Mutating a nanobody against a DUF2283 domain-containing protein

The target was a DUF2283 domain-containing protein from Pseudomonadota.

Target sequence: MTRPTVTYDPEVDAAYIRFSTGKVEESEEVAAGIVLDYDEEGRIVGMEVLNAREHLPPDVLEQAA

Starting nanobody, numbered sequentially along the chain: EVQLVESGGGLVQPGGSLTLSCAASGFTLSGNVVAWYRQAPGKKRELVAGIGPRILTKYMDSVKGRFTISRDNAKNSVYLQMNSLRAEDTAVYYCATLVHPDDDDDDGPLKRLWGQGTLVTVSS

Computed backbone of the complex, before any changes:
Amino acid sequence: MTRPTVTYDPEVDAAYIRFSTGKVEESEEVAAGIVLDYDEEGRIVGMEVLNAREHLPPDVLEQAA
Amino acid sequence: EVQLVESGGGLVQPGGSLTLSCAASGFTLSGNVVAWYRQAPGKKRELVAGIGPRILTKYMDSVKGRFTISRDNAKNSVYLQMNSLRAEDTAVYYCATLVHPDDDDDDGPLKRLWGQGTLVTVSS
């Protein structure tokens, strides 16, 4: 079972949380600076976050490799 | 070998436009945050614009409304459209993204991969 992964670019202050390695079919900005990615079946497979220091807890950003 | 290659720089008059390109080889950009930076002579390199893995974008204040970052995953490329150029935009422009170093380090820290830069000169 794949665990979610976090990629964080501290210079851009942008994070990407992947819930699945599946293909992204559609993306939707659900709030300013927050995008959900969906697969072909409409399931959430990823999340893009701008201004990540303001939207995500520091311990989530520390997971970023 | 992974690489980023910038192109599209040149000499342009104030008020003019240029499109910069950033092409990746040896890896796929579609899952990456990609950013454009610039460095003018005697100044520190500064972030100009960034684009998320899919659609999110960010710009420094002085370029908002004039510059647009975009991506074309079919061409494995990211672009910076620069309009209404000013003399202060004169700089070497670099694209960059975070990558794992050289294939053999799945758990190692990400490192910023830089292109070689492309010179933009805005002058009458």

Nothing here was measured; all structures and effects on binding are computed predictions.

The first variant examined combined V33I, V34M and I55G, and predicted binding was essentially unaffected. In the binder's CDR1, Val33 had rested against target Val12 and Ala14, and the larger isoleucine also reached Asp9 and Ala15. Position 34 made no lasting contact as either valine or methionine. In CDR2, glycine gave up Ile55's packing against target Val35 and its backbone hydrogen bond to Glu48. Binder Arg54 traded target Val24 for Val35 and a salt bridge with Asp37, while binder Leu56 lost target Val49. Gains and losses may have cancelled, and the starting design was retained.

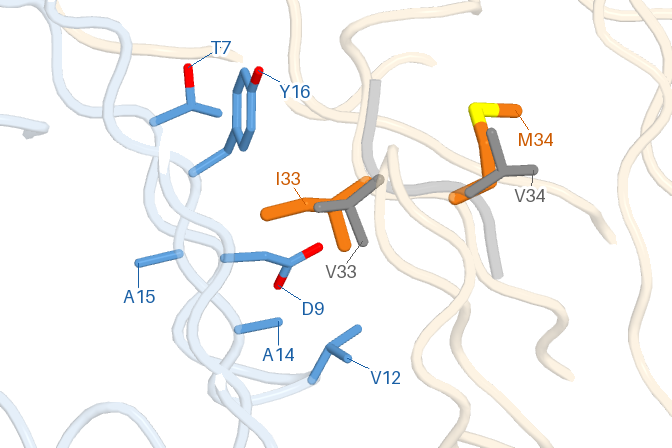
V33I and V34M near target Asp9, Val12, Ala14 and Ala15, with old side chains in gray, new ones in orange and target residues in blue. Each close-up shows one of several predicted models, with close polar atoms joined by dashes; some don't hold up in repeat predictions, and the text doesn't count them.

The computation for L110R gave about the same binding as the starting design. Leu110, in CDR3, had leaned on the target's last residue, Ala65. Arginine instead hydrogen bonded to the backbone of target Tyr8 and Ala65. Exchanging nonpolar packing for polar contacts seemed to be an even trade here, and the mutation was not kept.

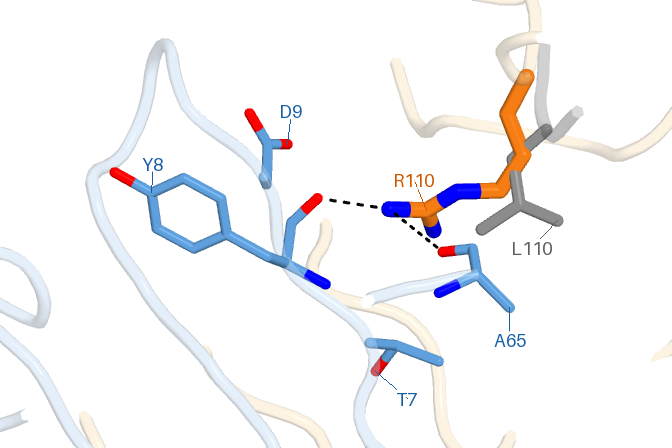
L110R beside target Thr7, Tyr8, Asp9 and Ala65.

When K58H was introduced, the predicted verdict was no real change. Binder Lys58 had donated a hydrogen bond to the backbone of target Val12 and lain against Leu50. Histidine kept only the Leu50 contact, while binder Ile55 picked up target Glu28. The lysine's hydrogen bond was therefore either worth little or made up for elsewhere. The starting design remained the best so far.

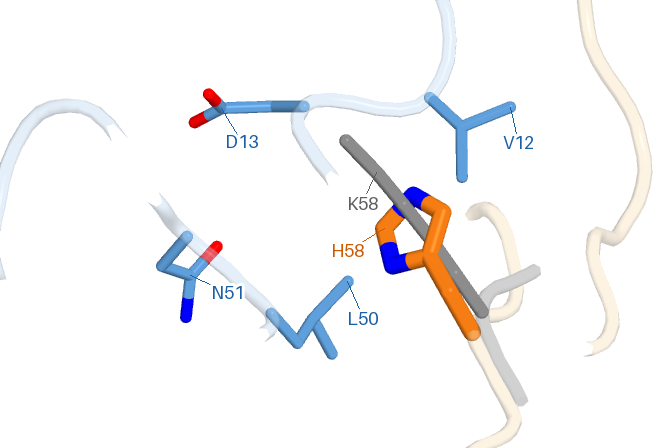
K58H with target Val12, Asp13, Leu50 and Asn51.

The effect of A35L, R54W and L56M on predicted binding, judged against the best design so far, was a large reduction. Binder Ala35 had only grazed target Val12. Arg54 had hydrogen bonded to target Ser27 and packed against Val24 and Glu48, and Leu56 had sat among target Gly33, Val35, Glu48, Val49 and Leu50. The variant could not be placed reliably on the target, so its new contacts were unknown. Added bulk at 35, lost polar bonding at 54 or a poorer fit at 56 could each have contributed.

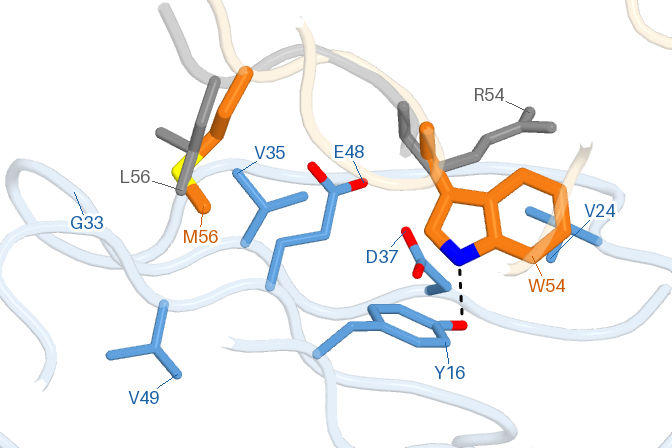
L56M and R54W among target Val24, Gly33, Val35, Asp37 and Glu48.

With L56R in place, the target was predicted to be engaged far worse than by the starting design. No dependable complex emerged, but this time a single mutation was responsible. Binder Leu56 had covered the largely nonpolar patch around target Val35, Val49 and Leu50 while making a backbone hydrogen bond to Glu48. Burying a charged group on such a surface is costly, which probably explained the loss.

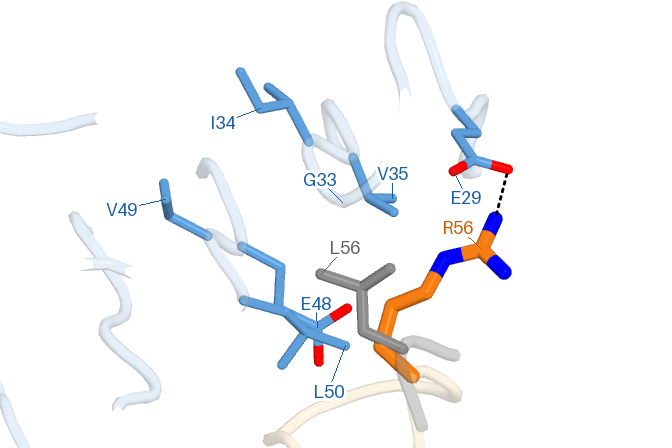
L56R facing target Gly33, Val35, Glu48, Val49 and Leu50.

R112E came out as strongly unfavorable for predicted binding. Arg112, in the binder's CDR3, had formed salt bridges with target Asp9 and Glu11, where a strand runs into a loop. The glutamate variant had no trustworthy binding geometry. Reversing the charge would be expected both to remove that attraction and to repel the acidic side chains.

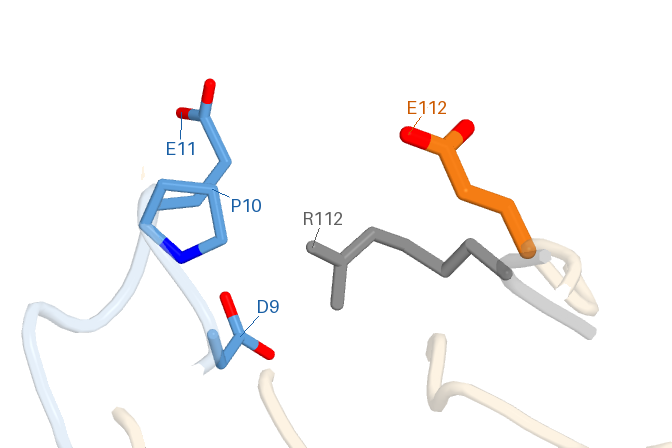
R112E next to target Asp9, Pro10 and Glu11.

Next examined were G50A, R54K and L110Y, which together diminished predicted binding. Binder Ala50 made fuller contact with target Val12 than glycine had. Lys54 kept the backbone hydrogen bond to target Glu48 and lay against Val24 and Asp37, but lacked arginine's hydrogen bond to Ser27 and its packing against Glu48. Tyr110 only brushed target Thr7 and Ala65, where leucine had rested on the latter. The losses at 54 and 110 were plausible causes, though the mutations could not be separated.

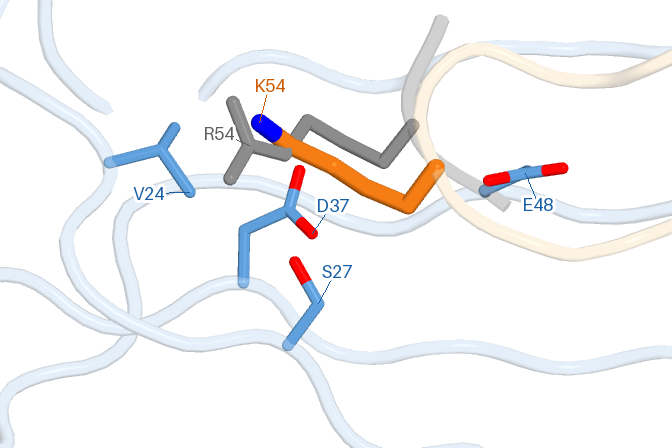
R54K with target Val24, Ser27, Asp37 and Glu48.

Weaker binding was computed for the combination of P53N, K58N and R112K. In the starting design, Pro53 had packed against target Tyr16 and Glu48, Lys58 had reached target Val12 and Leu50, and Arg112 had paired with target Asp9 and Glu11. The variant's placement was too uncertain to show what survived. Lysine preserved the charge at 112 but lacks arginine's broad hydrogen-bonding group, and asparagine at 53 may have loosened a loop that proline had stiffened.

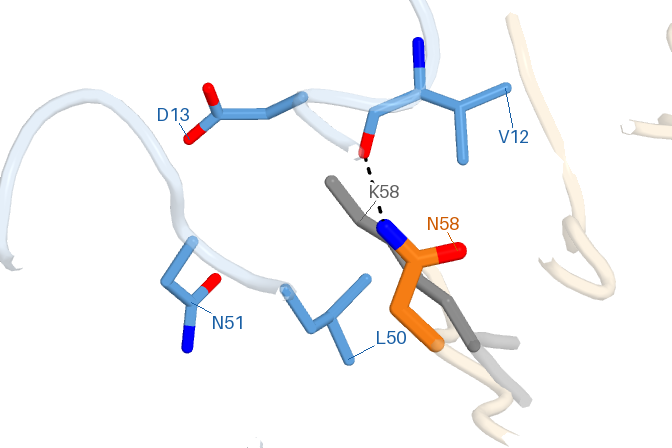
K58N near target Val12, Asp13, Leu50 and Asn51.

When G50Y, L98I and L110F were introduced, the verdict for modelled binding was severe impairment. Binder Gly50 had been just within reach of target Val12, Leu98 had lain against target Asp9, and Leu110 against target Ala65. No convincing arrangement was found for the variant. A tyrosine ring might not have fitted where there had been no side chain, but the CDR3 mutations could also have been to blame.

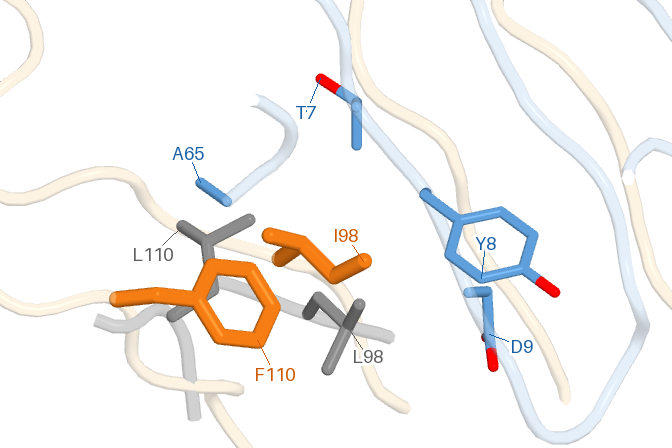
L110F and L98I beside target Thr7, Tyr8, Asp9 and Ala65.

Judged against the best design so far, still the starting one, the predicted effect of L56K, T57Y and L110I was a steep drop in binding. There was no reliable complex to inspect. Binder Thr57 had only skimmed target Leu50, and Leu110 had touched the target's end, whereas Leu56 had been well embedded. After L56R, a charge on the nonpolar patch was the natural suspect, although this variant did not isolate it.

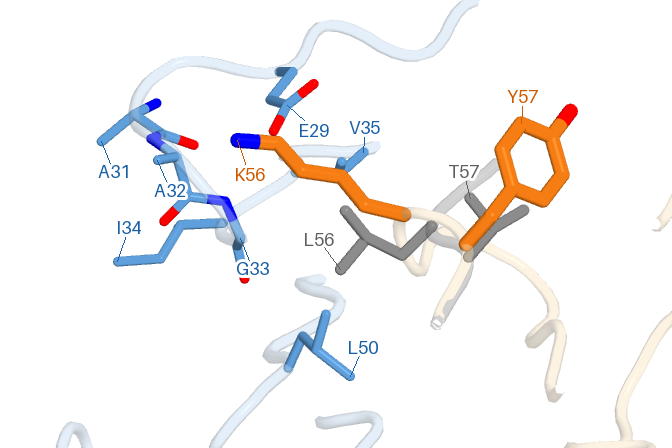
L56K and T57Y, laid onto the earlier design's pose, near target Gly33, Val35 and Leu50.

With V33I alone in place, the target was engaged better in the prediction. Binder Ile33 kept valine's contacts with target Val12 and Ala14 and added Asp9 and Ala15, and binder Ile55 gained target Glu28. Isoleucine has valine's branched shape with one more carbon, which apparently filled spare room beside this target loop. This variant became the best design so far, and V33I was carried forward.

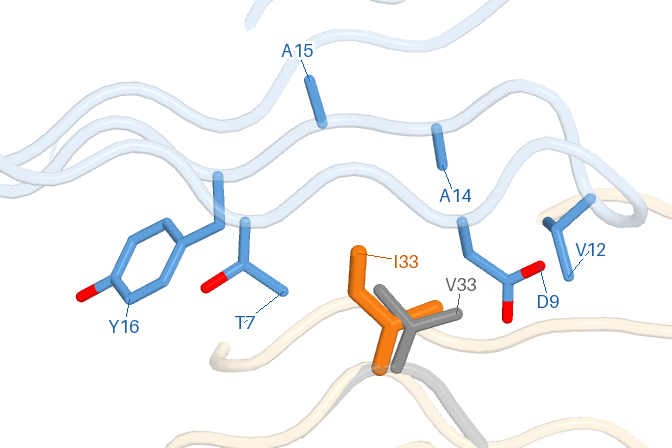
V33I among target Asp9, Val12, Ala14 and Ala15.

L56K was then examined by itself on the new background, and it greatly diminished predicted binding. Where leucine had nestled against target Val35, Val49 and Leu50, the lysine variant found no credible placement. Arginine and lysine had now each failed alone at 56, suggesting that a long aliphatic stem could not stand in for leucine when it ended in a positive charge.

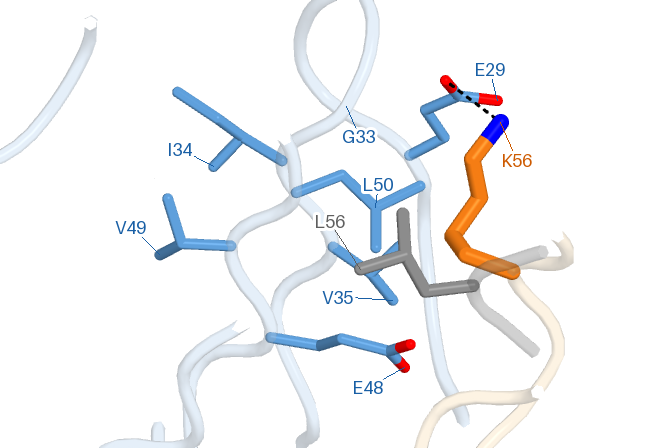
L56K facing target Gly33, Val35, Glu48, Val49 and Leu50.

For I55G, the computation gave weaker binding than for the best design so far. Binder Ile55 had packed against target Ser27, Glu28 and Val35 and made a backbone hydrogen bond to Glu48, whereas glycine kept only a glancing contact with Glu48. Binder Arg54 again gained target Val35 and a salt bridge with Asp37, but lost its hydrogen bond to Ser27. The new salt bridge evidently did not repay the losses. In hindsight, I55G had probably masked the benefit of V33I in the first variant.

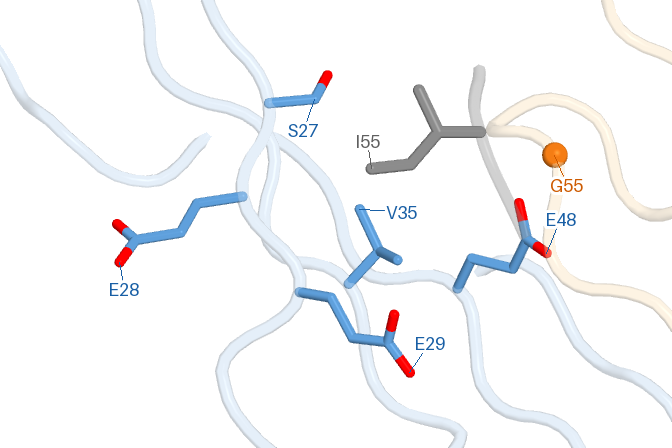
I55G with target Ser27, Glu28, Val35 and Glu48.

Once I55Y, L56Y and R112D were introduced, the predicted verdict was heavy impairment, and the binder's position became uncertain. The tyrosines replaced aliphatic side chains that had fitted around target Val35, and may have been too bulky there. Aspartate put a negative charge where arginine had faced target Asp9 and Glu11. Given R112E, that reversal might have been enough, so little could be concluded about the rings.

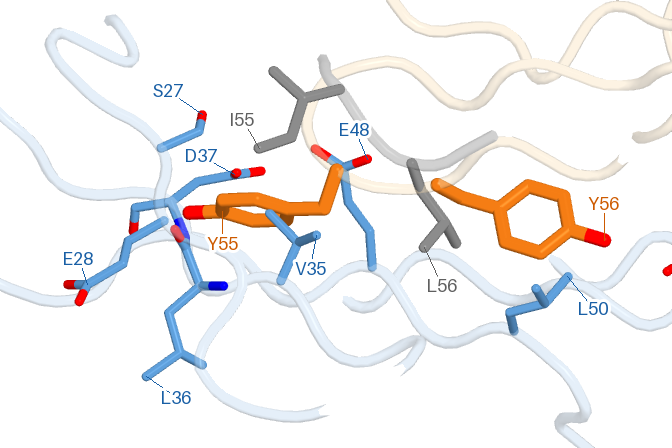
L56Y and I55Y, laid onto the earlier design's pose, near target Ser27, Glu28, Val35, Glu48 and Leu50.

The effect of R112N on modelled binding, relative to the best design so far, was a large reduction. Binder Asn112 made no persistent contact, so the salt bridges to target Asp9 and Glu11 were gone. Framework Tyr37 gained packing against target Glu11, while binder Ile55 lost target Glu28. Because asparagine is neutral, this implied that losing the arginine was very costly even without any added repulsion.

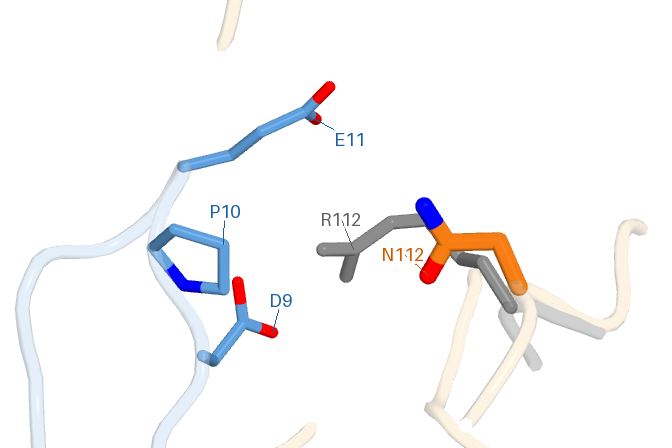
R112N next to target Asp9, Pro10 and Glu11.

With I55V, T57I and L98V in place, predicted engagement of the target was much poorer. Binder Val55 kept target Val35 and the backbone hydrogen bond to Glu48, but no longer reached Ser27 or Glu28. Position 57 still only skimmed target Leu50, Val98 still met target Asp9, and binder Tyr37 added packing against target Glu11. Shorter side chains may have loosened the fit, but these modest contact changes did not explain so large a drop.

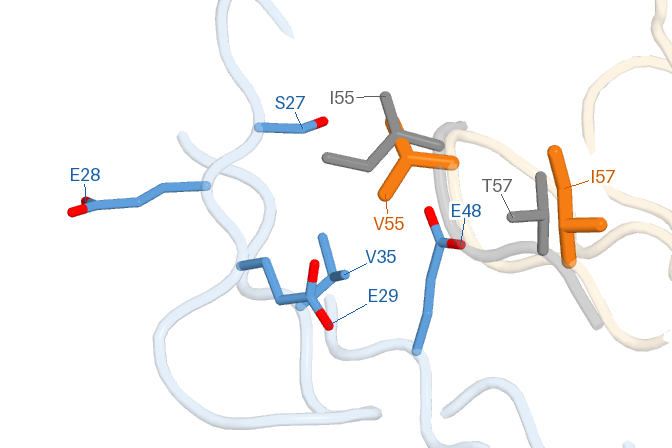
I55V and T57I with target Ser27, Glu28, Val35 and Glu48.

The combination of T28S, G31L and L110R came out as strongly favorable for predicted binding. Binder position 28 had no stable contact before or after. Gly31 had hardly reached target Tyr16, whereas Leu31 packed against both Tyr16 and Arg18. Leu110 had only grazed target Thr7 on this background, and Arg110 both packed against it and hydrogen bonded to it. Leucine suits an aromatic ring and an arginine's stem, and threonine offers a polar partner, so either gain could have mattered. L110R had been neutral earlier, but with different contacts, which left the credit unassigned. All three mutations joined V33I in the best design so far.

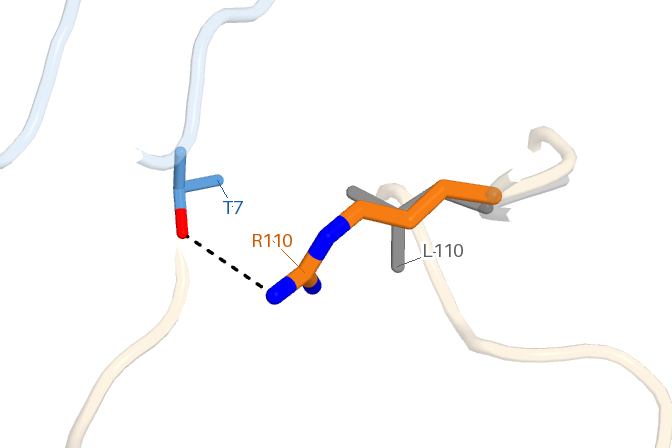
L110R beside target Thr7.

P53V was examined on that design, and predicted binding was about unchanged. Binder Pro53 had rested on target Tyr16 and Glu48, while valine rested on Thr7 and Tyr16 and made a backbone hydrogen bond to Glu48. Binder Ile33 gained target Thr7 and Tyr8 but lost Ala15, Arg54 gained target Tyr16, and Leu31 lost target Tyr16 and Arg18. The contacts seemed to have been redistributed without net benefit, and proline stayed.

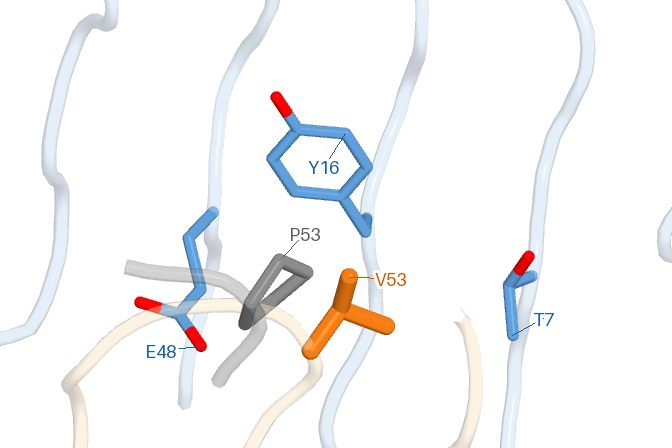
P53V with target Thr7, Tyr16 and Glu48.

When A35G, G52Y and R112N were introduced, the computed verdict was a major impairment of binding, with no well-defined complex. Binder Ala35 and Gly52 had made only marginal contact with target Val12 and Glu48, respectively, and a tyrosine at 52 may have crowded the interface. However, R112N had already been very damaging alone, when it removed the salt bridges to target Asp9 and Glu11, so the other mutations could not be judged.

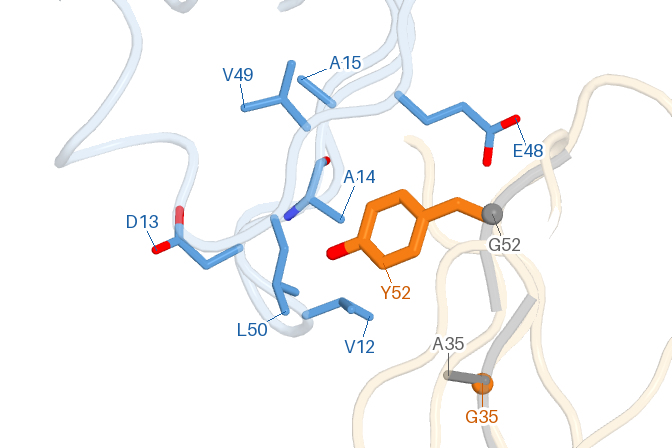
G52Y and A35G, laid onto the earlier design's pose, near target Val12, Ala14, Glu48 and Leu50.

The best design overall carried T28S, G31L, V33I and L110R. It was predicted to bind far better than the starting nanobody, and its interface was modelled with confidence.

Final sequence: EVQLVESGGGLVQPGGSLTLSCAASGFSLSLNIVAWYRQAPGKKRELVAGIGPRILTKYMDSVKGRFTISRDNAKNSVYLQMNSLRAEDTAVYYCATLVHPDDDDDDGPRKRLWGQGTLVTVSS

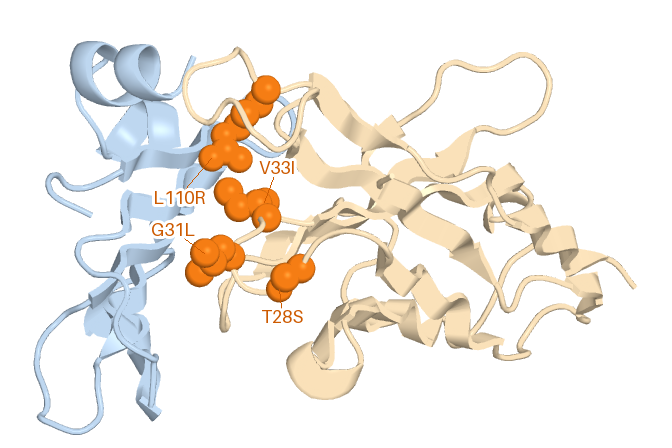
The whole final complex, with the target in pale blue, the binder in pale orange and the side chains of T28S, G31L, V33I and L110R as orange spheres.

For this target, the predictions most clearly favored keeping binder Leu56 on the nonpolar patch around target Val35, Val49 and Leu50, and binder Arg112 against target Asp9 and Glu11. They also favored a CDR2 in which residues 54 to 56 made backbone hydrogen bonds to target Glu48, with Arg54 bonding to target Ser27 and a full-sized isoleucine at 55 covering target Ser27, Glu28 and Val35. Binder Tyr37, Leu47 and Leu98 supported the interface at target Glu11, Val12 and Asp9, respectively, while 53 tolerated valine and 58 tolerated histidine.

Predicted gains came from extending that core. Isoleucine at binder position 33, against target Asp9, Val12, Ala14 and Ala15, helped by itself. Leucine at 31, over target Tyr16 and Arg18, and arginine at 110, on target Thr7, were favored as part of a set with T28S. The changes to avoid were a positive charge at 56, an acidic or short neutral side chain at 112, and glycine at 55. Bulky replacements for the small residues at 35, 50 and 52 also deserved caution, although they appeared only alongside other mutations.